Designing a minibinder against Paenibacillus ZapB

The target is the cell division protein ZapB from Paenibacillus, possibly a single domain of it: MINYVGRRIYYDIQTGDVLLDTGERWGWVTPTTKKQDIQVYAALTERNSRSFDCIELDYGQYSNDFADCNGYHVNLETKQLEFSYPDPEEPGESGEAGPDKPQIYRPPLSEEVDQLKQDNAALFLHNAELDAKSQQLTKEHAALLQQLAKKGVL

The starting design is an 87-residue minibinder: GETFRVRIKKRKNQLTVYLLDKDDNELAKSTFSLAKKNAEQYLDNYELFSDIDPDDDDDEEYDYPLPLSIIKLISKDGSLPFNITPQ

Computed backbone of the complex, before any changes:
């Protein structure tokens, strides 16, 4: 049976640092439980279980953000993932790059793009409504002028 | 015995490992991030990933014909980075 298994992101509750990202799995695979993850992965087994928490993602969630980022963590105030992205004007993190730069974390760019697409769709619909109203007013204005002309006002 | 193949594709900070049958049908795949600490968690535990450089931005693809009888010899814990449902 084909299964779609999303990521689990285990993070330190005091820092937001990611301790383990289980990745995504597809195909003839068995989904795991949180208890199974804690028993299998050394990053979790060797810690007090009260020192970390988990964000569960849907399969494919943030796939472009994970592919494009150079780091990610959990924002402790919002309990949401934030990503650091390479500066488009700088080289990647190669041996020729300068010293380590501070990572700037922000909410997923993919969500901002989706919100902008939704906003654009809403503006398109609003413009269509305004156009329809403008056509109706033009029609009403023409009818009024015709009526005034018939009564000798114009 | 029966043989399987493992295909490894690296694209940017993302590593995908495929389990293939003899006809190149995808039986399973696992995708995980190579961002800093996560890369150490996976790359150090599997000899299969010894050719992967997480700092290299170039796309990479490796294809290994791995008989089932030797899959356990390619990792320190004897497992692939995914759970496979028996058929």
């Amino acid at each position: 049976m084909i299964n779609y298994v999303g990521r689990r992101i285990y993070y330190d509750i005091q820092t937001g640092d990611v301790l383990l990202d289980t990745g995504e799995r597809w195909g003839w695979v068995t989904p795991t439980t949180k208890k199974q993850d804690i028993q299998v992965y050394a990053a979790l087994t060797e810690r007090n279980s009260r020192s970390f928490d988990c964000i569960e993602l849907d399969y494919g969630q943030y796939s472009n953000d994970f592919a494009d980022c150079n780091g990610y963590h959990v924002n402790l105030e919002t309990k949401q993932l934030e990503f650091s992205y390479p500066d488009p004007e700088e080289p990647g993190e190669s041996g020729e790059a300068g010293p380590d730069k501070p990572q700037i974390y922000r909410p997923p760019l993919s969500e901002e793009v989706d919100q902008l697409k939704q906003d654009n769709a809403a503006l398109f619909l609003h413009n269509a409504e305004l156009d329809a109203k403008s056509q109706q007013l033009t029609k009403e204005h023409a009818a009024l002028l015709q009526q005034l002309a018939k009564k000798g006002v114009l | 015995g029966e043989t399987f193949r493992v295909r490894i594709k690296k694209r940017k900070n993302q590593l995908t490992v495929y389990l293939l049958d003899k006809d190149d049908n995808e039986l399973a795949k696992s995708t995980f991030s190579l961002a800093k600490k996560n890369a150490e968690q996976y790359l150090d535990n599997y000899e299969l990933f010894s050719d992967i450089d997480p700092d290299d931005d170039d796309d990479e693809e490796y294809d290994y014909p791995l008989p089932l009888s030797i899959i356990k010899l390619i990792s320190k814990d004897g497992s692939l980075p995914f759970n496979i449902t028996p058929q």

The binder's third strand lies along target E24 to W28, pairing backbone to backbone, and a loop near its C-terminus continues the pairing at target W28 and T30. Its helix meets target L20 and D21, while other residues reach target A67 to Y72. All structures and changes in binding described here are computed, not measured. Mutations always refer to the binder.

Problem. Binder K37, in the helix, grazes target D17 and V18, while N45, E60 and P86 make no lasting contact. How does K37Q/N45Q/E60Q/P86L compare with the start?

Solution. It ranks better and becomes the best design so far. Q37 packs on target Y72 and hydrogen-bonds to its backbone, Q45 bonds to the target V40 backbone and packs on Y41, and L86 rests on target W28. Q60 stays out of contact. The new contacts plausibly help, though no single mutation can be credited.

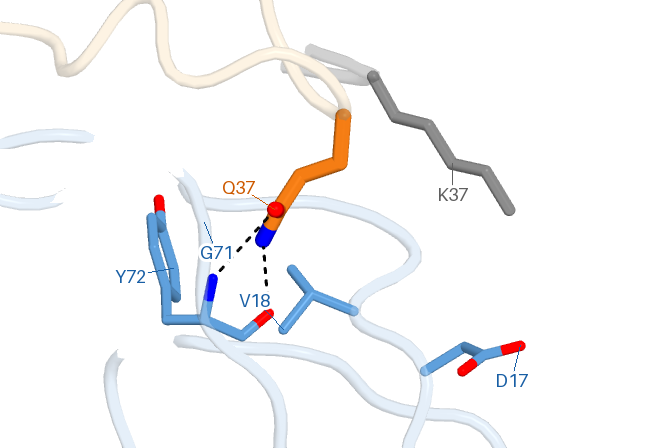
K37Q near target V18 and Y72, with the old side chain gray, the new one orange and target residues blue. In every panel, a dashed line is a polar contact in that particular model; the discussion ignores those that don't recur across predictions.

Problem. Binder A28, in the pairing strand, lightly touches target W26 to V29. What does A28W do?

Solution. The calculation disfavors it. The tryptophan packs on target V29, but binder Q41, Q45 and Y46 lose contacts with target L19 and Y41. The large ring may disturb how the helix sits.

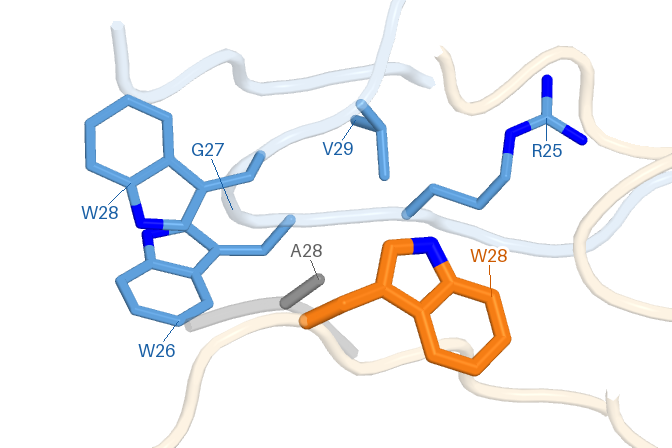
A28W beside target G27, W28 and V29.

Problem. Binder F32, on the same strand, packs against target T22 and G23. How does F32L fare?

Solution. It is superior by the score and is carried forward. Leucine only brushes target R7 and D21 to G23, yet binder S30 gains a hydrogen bond to the target E24 backbone, and Q45 one to the A42 backbone. Removing the ring may let the partners settle together.

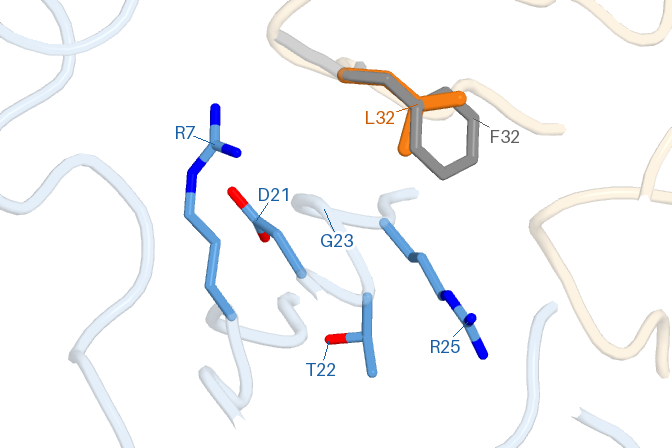
F32L near target D21, T22 and G23.

Problem. Binder A28 skims the target strand, K29 pairs with target W26, A35 packs on Y72, and F82 on R25 and V29. What follows from A28I/K29Q/A35L/F82H?

Solution. This design ranks far worse. I28, Q29 and L35 all add contacts, but H82 moves to target T32 and V40, and binder Q45 loses its hold on V40 and Y41. Histidine may be competing with the helix for that patch.

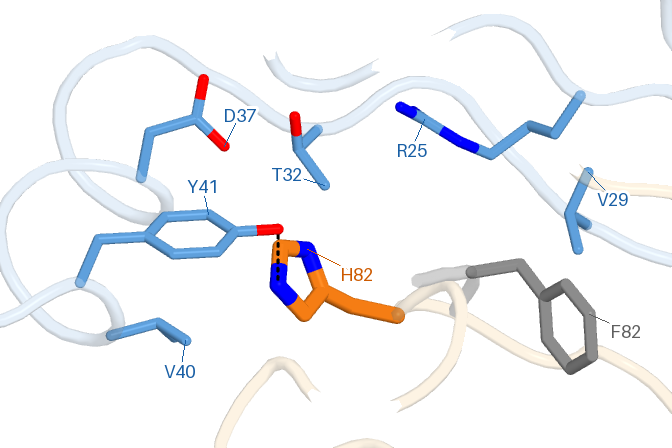
F82H among target R25, V29, T32 and V40.

Problem. Binder T85 pairs with target W28 and packs on W28 to T30, in the region also met by A28, K29 and F82. What about A28L/K29L/F82T/T85M?

Solution. It is strongly disfavored, and no reliable pose emerges. Changing both paired segments at once may undermine them, but there are no contacts to confirm this.

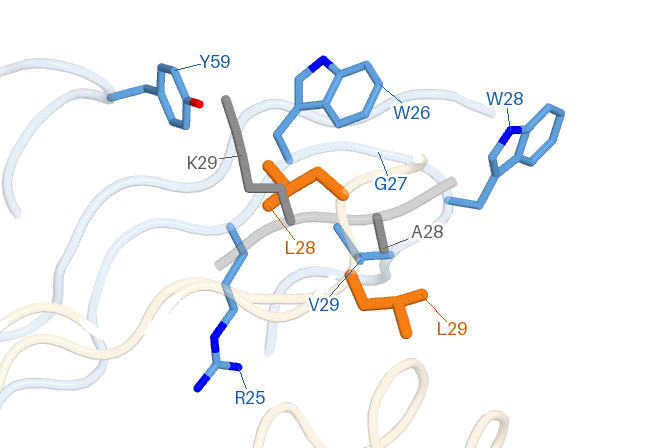
K29L and A28L, laid onto the earlier design's pose, near target W26 to V29.

Problem. Binder K29 bonds to target W26, Q37 to Y72, Q45 to V40 and A42, and the P81 backbone to R25. How does K29Y/Q37W/Q45Y/P81Q rank?

Solution. Far worse, with a shifted pose. Y29 packs on target W26 but loses the backbone pairing, and the other three lose steady contact. The aromatic rings apparently fail to replace the glutamines' hydrogen bonds.

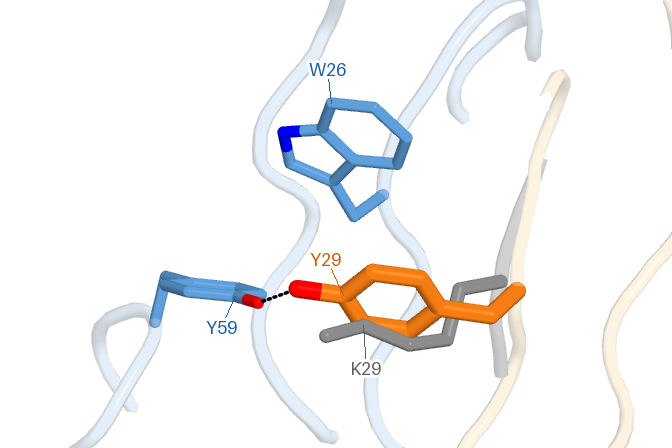
K29Y beside target W26 and Y59.

Problem. Binder T85 combines backbone pairing with packing on target W28, V29 and T30. What is the effect of T85D alone?

Solution. It is predicted to be neutral and is not kept. Aspartate retains the pairing with target W28 and packing on V29, suggesting that the backbone matters more here than threonine's other contacts.

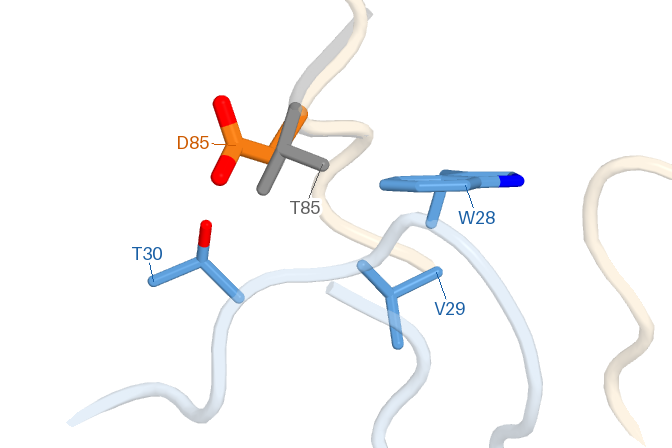
T85D beside target W28, V29 and T30.

Problem. Binder L27 pairs with and packs on target W28, S30 bonds to E24, L32 brushes G23, and N83 pairs with T30. What does L27F/S30D/L32I/N83L do?

Solution. It is far inferior by the score, and the binder cannot be placed with confidence. D30 might be repelled by target E24, but the cause is unresolved.

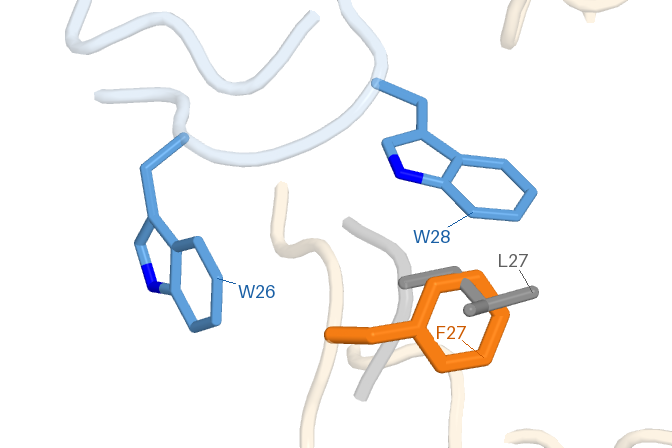
L27F near target W26 and W28.

Problem. Binder N13 bonds to the target C69 backbone, A35 packs on Y72, G78 grazes V40, and P81 bonds to R25. How does N13W/A35K/G78D/P81A fare?

Solution. The calculation heavily disfavors it. W13 trades its hydrogen bond for packing on target N70, K35 turns to V18, and D78 and A81 make little or no contact. Binder Q37 also leaves target Y72, perhaps displaced by the long lysine.

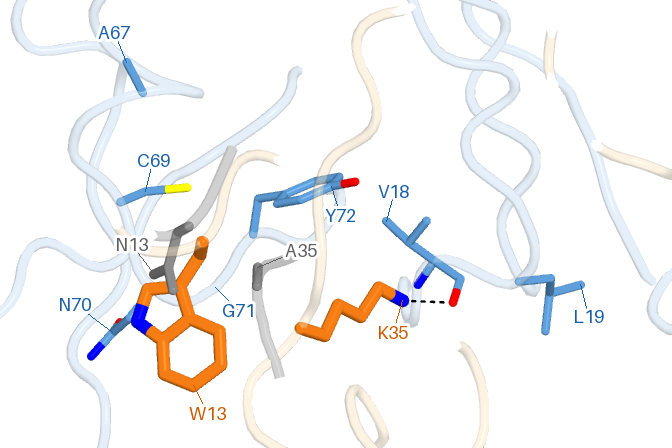
A35K and N13W around target V18, C69, N70 and Y72.

Problem. Binder Q41 bonds to the target L19 backbone and Y46 to target Y41, while K29 and P81 hold W26 and R25. What follows from K29E/Q41E/Y46F/P81V?

Solution. It ranks much worse and the pose moves. E29 adds contacts with target W26, but E41, F46 and V81 all disengage. Glutamate lacks glutamine's hydrogen-bond donor and phenylalanine lacks tyrosine's hydroxyl, which may explain the losses at 41 and 46.

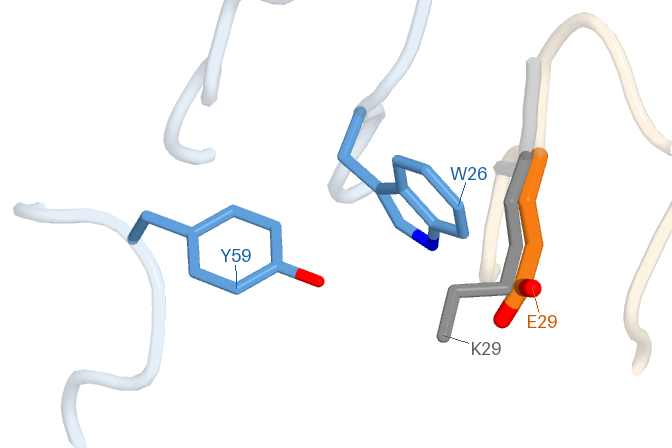
K29E beside target W26 and Y59.

Problem. Binder S33 packs on target F66 and bonds to its backbone, Q14 grazes A67, and A28 and T85 lie along the target strand. What about Q14W/A28W/S33L/T85S?

Solution. The predicted effect is severely deleterious, with no trustworthy pose. A28W was already unfavorable alone, and more bulk at 14 and 33 may compound it.

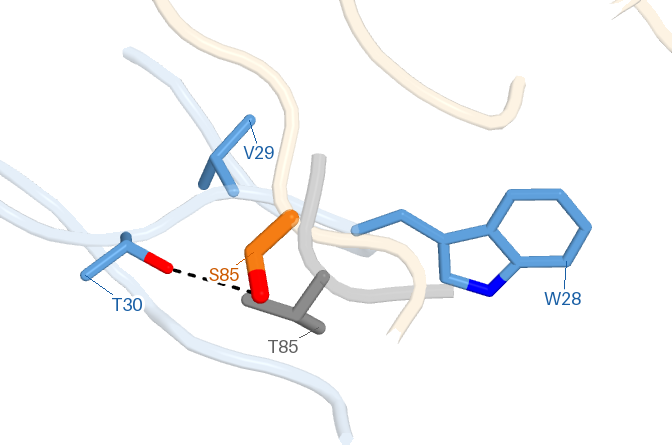
T85S near target W28, V29 and T30.

Problem. Binder S33 holds target F66, A35 meets Y72, Y42 bonds to the D21 backbone, and L86 packs on W28. How does S33E/A35R/Y42Q/L86P compare?

Solution. It is far inferior by the score. E33 forms a salt bridge with target R7, but sits near the like-charged D21 and loses the bond to F66. R35 packs on target V18 and Y72 as binder Q37 leaves Y72. Q42 disengages and P86 only skims target W28. One salt bridge seems poor compensation.

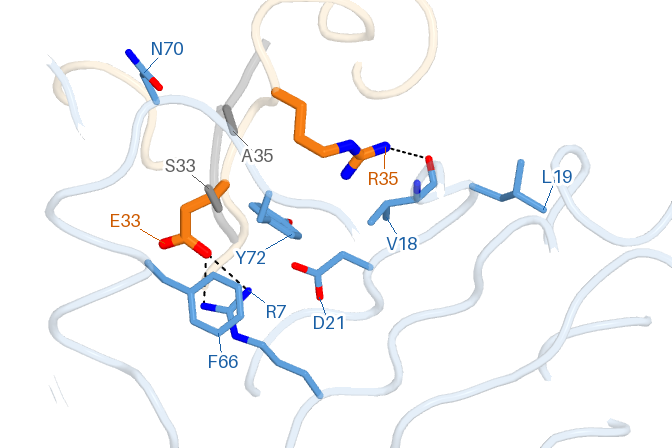
A35R and S33E among target R7, V18, D21, F66 and Y72.

Problem. Binder S33, Q37 and L86 contact target F66, Y72 and W28 respectively, while S79 has no steady partner. What does S33A/Q37D/S79T/L86P do?

Solution. This design ranks far worse. A33 packs on target F66 and Y72 but has no hydroxyl to bond with, D37 loses Y72, and neither T79 nor P86 holds the target. Losing several anchors together is the likely cost.

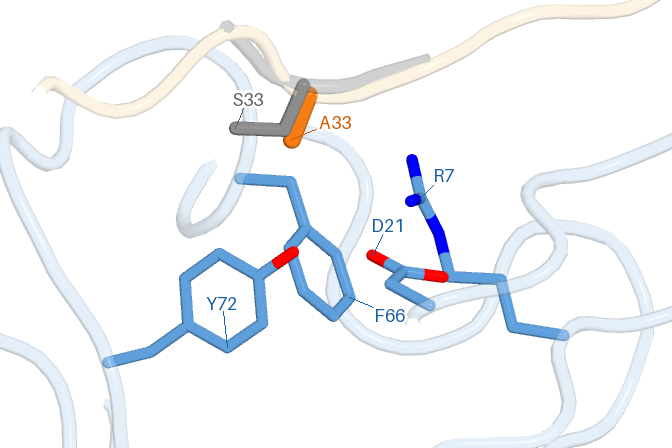
S33A near target F66 and Y72.

Problem. Binder D51 lies in a loop with no lasting target contact. What is the effect of D51K?

Solution. The ranking is essentially unchanged, and D51 stays. Lysine makes no steady contact either, so the charge reversal is probably too remote to matter.

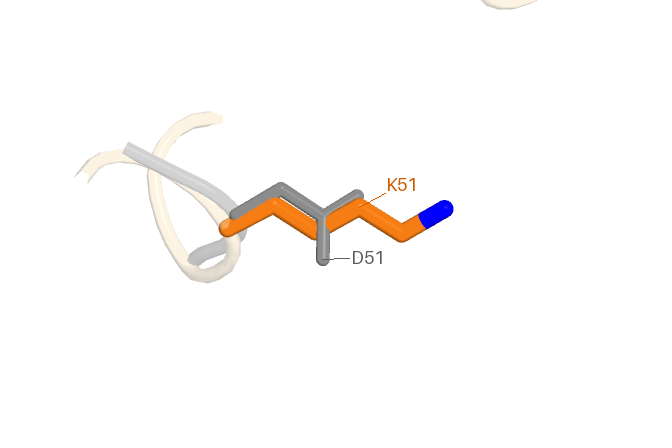
D51K, with no target residue close enough to draw.

Problem. Binder T31 pairs with target E24, L32 brushes G23, and Q37 and Q45 bond to target backbone at Y72, V40 and A42. How does T31S/L32W/Q37K/Q45D fare?

Solution. It is strongly disfavored. S31 keeps the pairing and W32 packs on target G23, but K37 and D45 lose contact, while binder N38 and Y46 release target Y72 and Y41. The helix seems to need its glutamines, though bulk at 32 may also hurt.

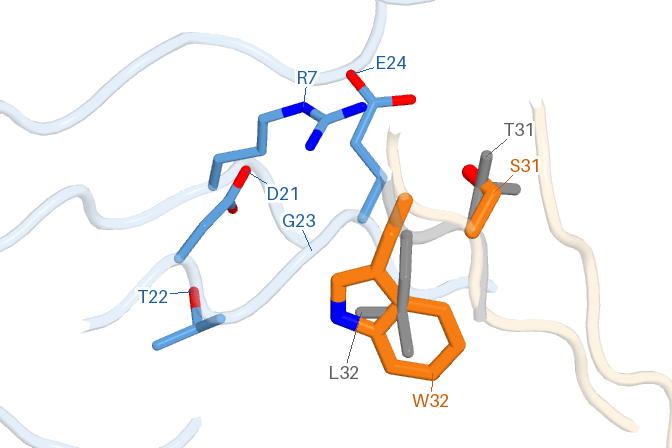
L32W and T31S beside target T22, G23 and E24.

Problem. Binder E26 grazes target W26, T31 pairs with E24, Y42 bonds to D21, and I84 grazes W28 and V29. What follows from E26S/T31E/Y42H/I84F?

Solution. It is predicted to be deleterious. S26 changes little, H42 keeps the bond and F84 packs on target W28. E31 still pairs with target E24 but brings a like charge close to it. That repulsion may contribute, as may the contacts lost by binder N13, S30 and S33.

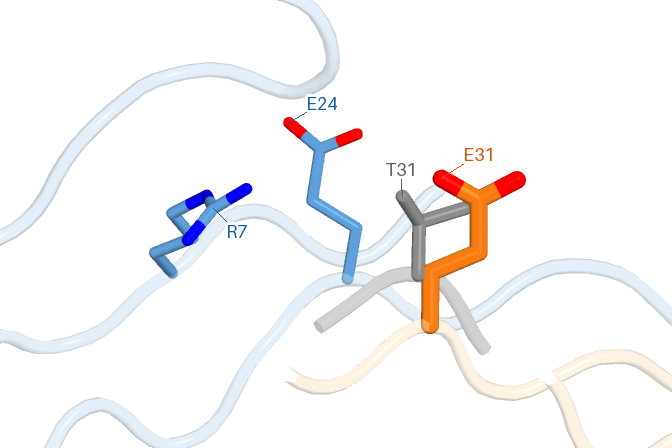
T31E near target R7 and E24.

The best design overall carries K37Q/N45Q/E60Q/P86L plus F32L. It ranks far better than the start and has a confidently predicted interface: GETFRVRIKKRKNQLTVYLLDKDDNELAKSTLSLAKQNAEQYLDQYELFSDIDPDDDDDQEYDYPLPLSIIKLISKDGSLPFNITLQ

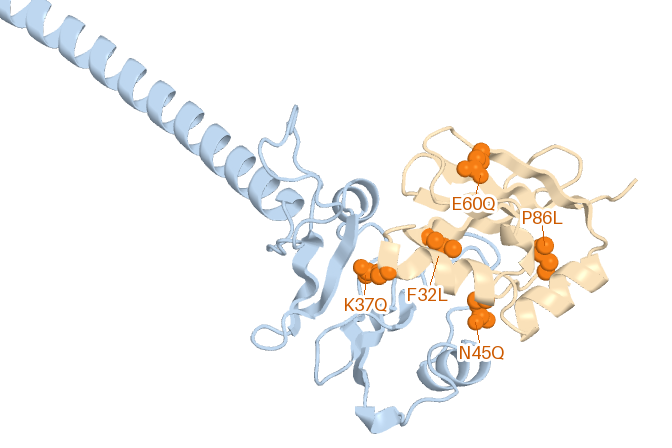
The final complex, with the target pale blue, the binder pale orange and side chains that differ from the start as orange spheres.

The predictions favor a binder that pairs its backbone with target E24 to T30 through positions 27, 29, 31, 83 and 85, with L27, F82 and L86 packing on target W28, R25 and V29. Along the strand they prefer modest side chains: alanine over tryptophan at 28, and leucine over phenylalanine at 32. Position 85 tolerates aspartate, and position 51 either charge.

The remaining preferences are less certain, because they come from combined mutations. Neutral hydrogen-bonding side chains suit the target's exposed backbone: N13 at C69, S33 at F66, Q37 at Y72, Q41 at L19, Y42 at D21, and Q45 at V40 and A42. Binder Y46 holds target Y41, and a small A35 sits against Y72. The calculations argue against replacing the helix glutamines with charged or aromatic residues, placing acids beside target D21 or E24, and adding local packing at the expense of these hydrogen bonds.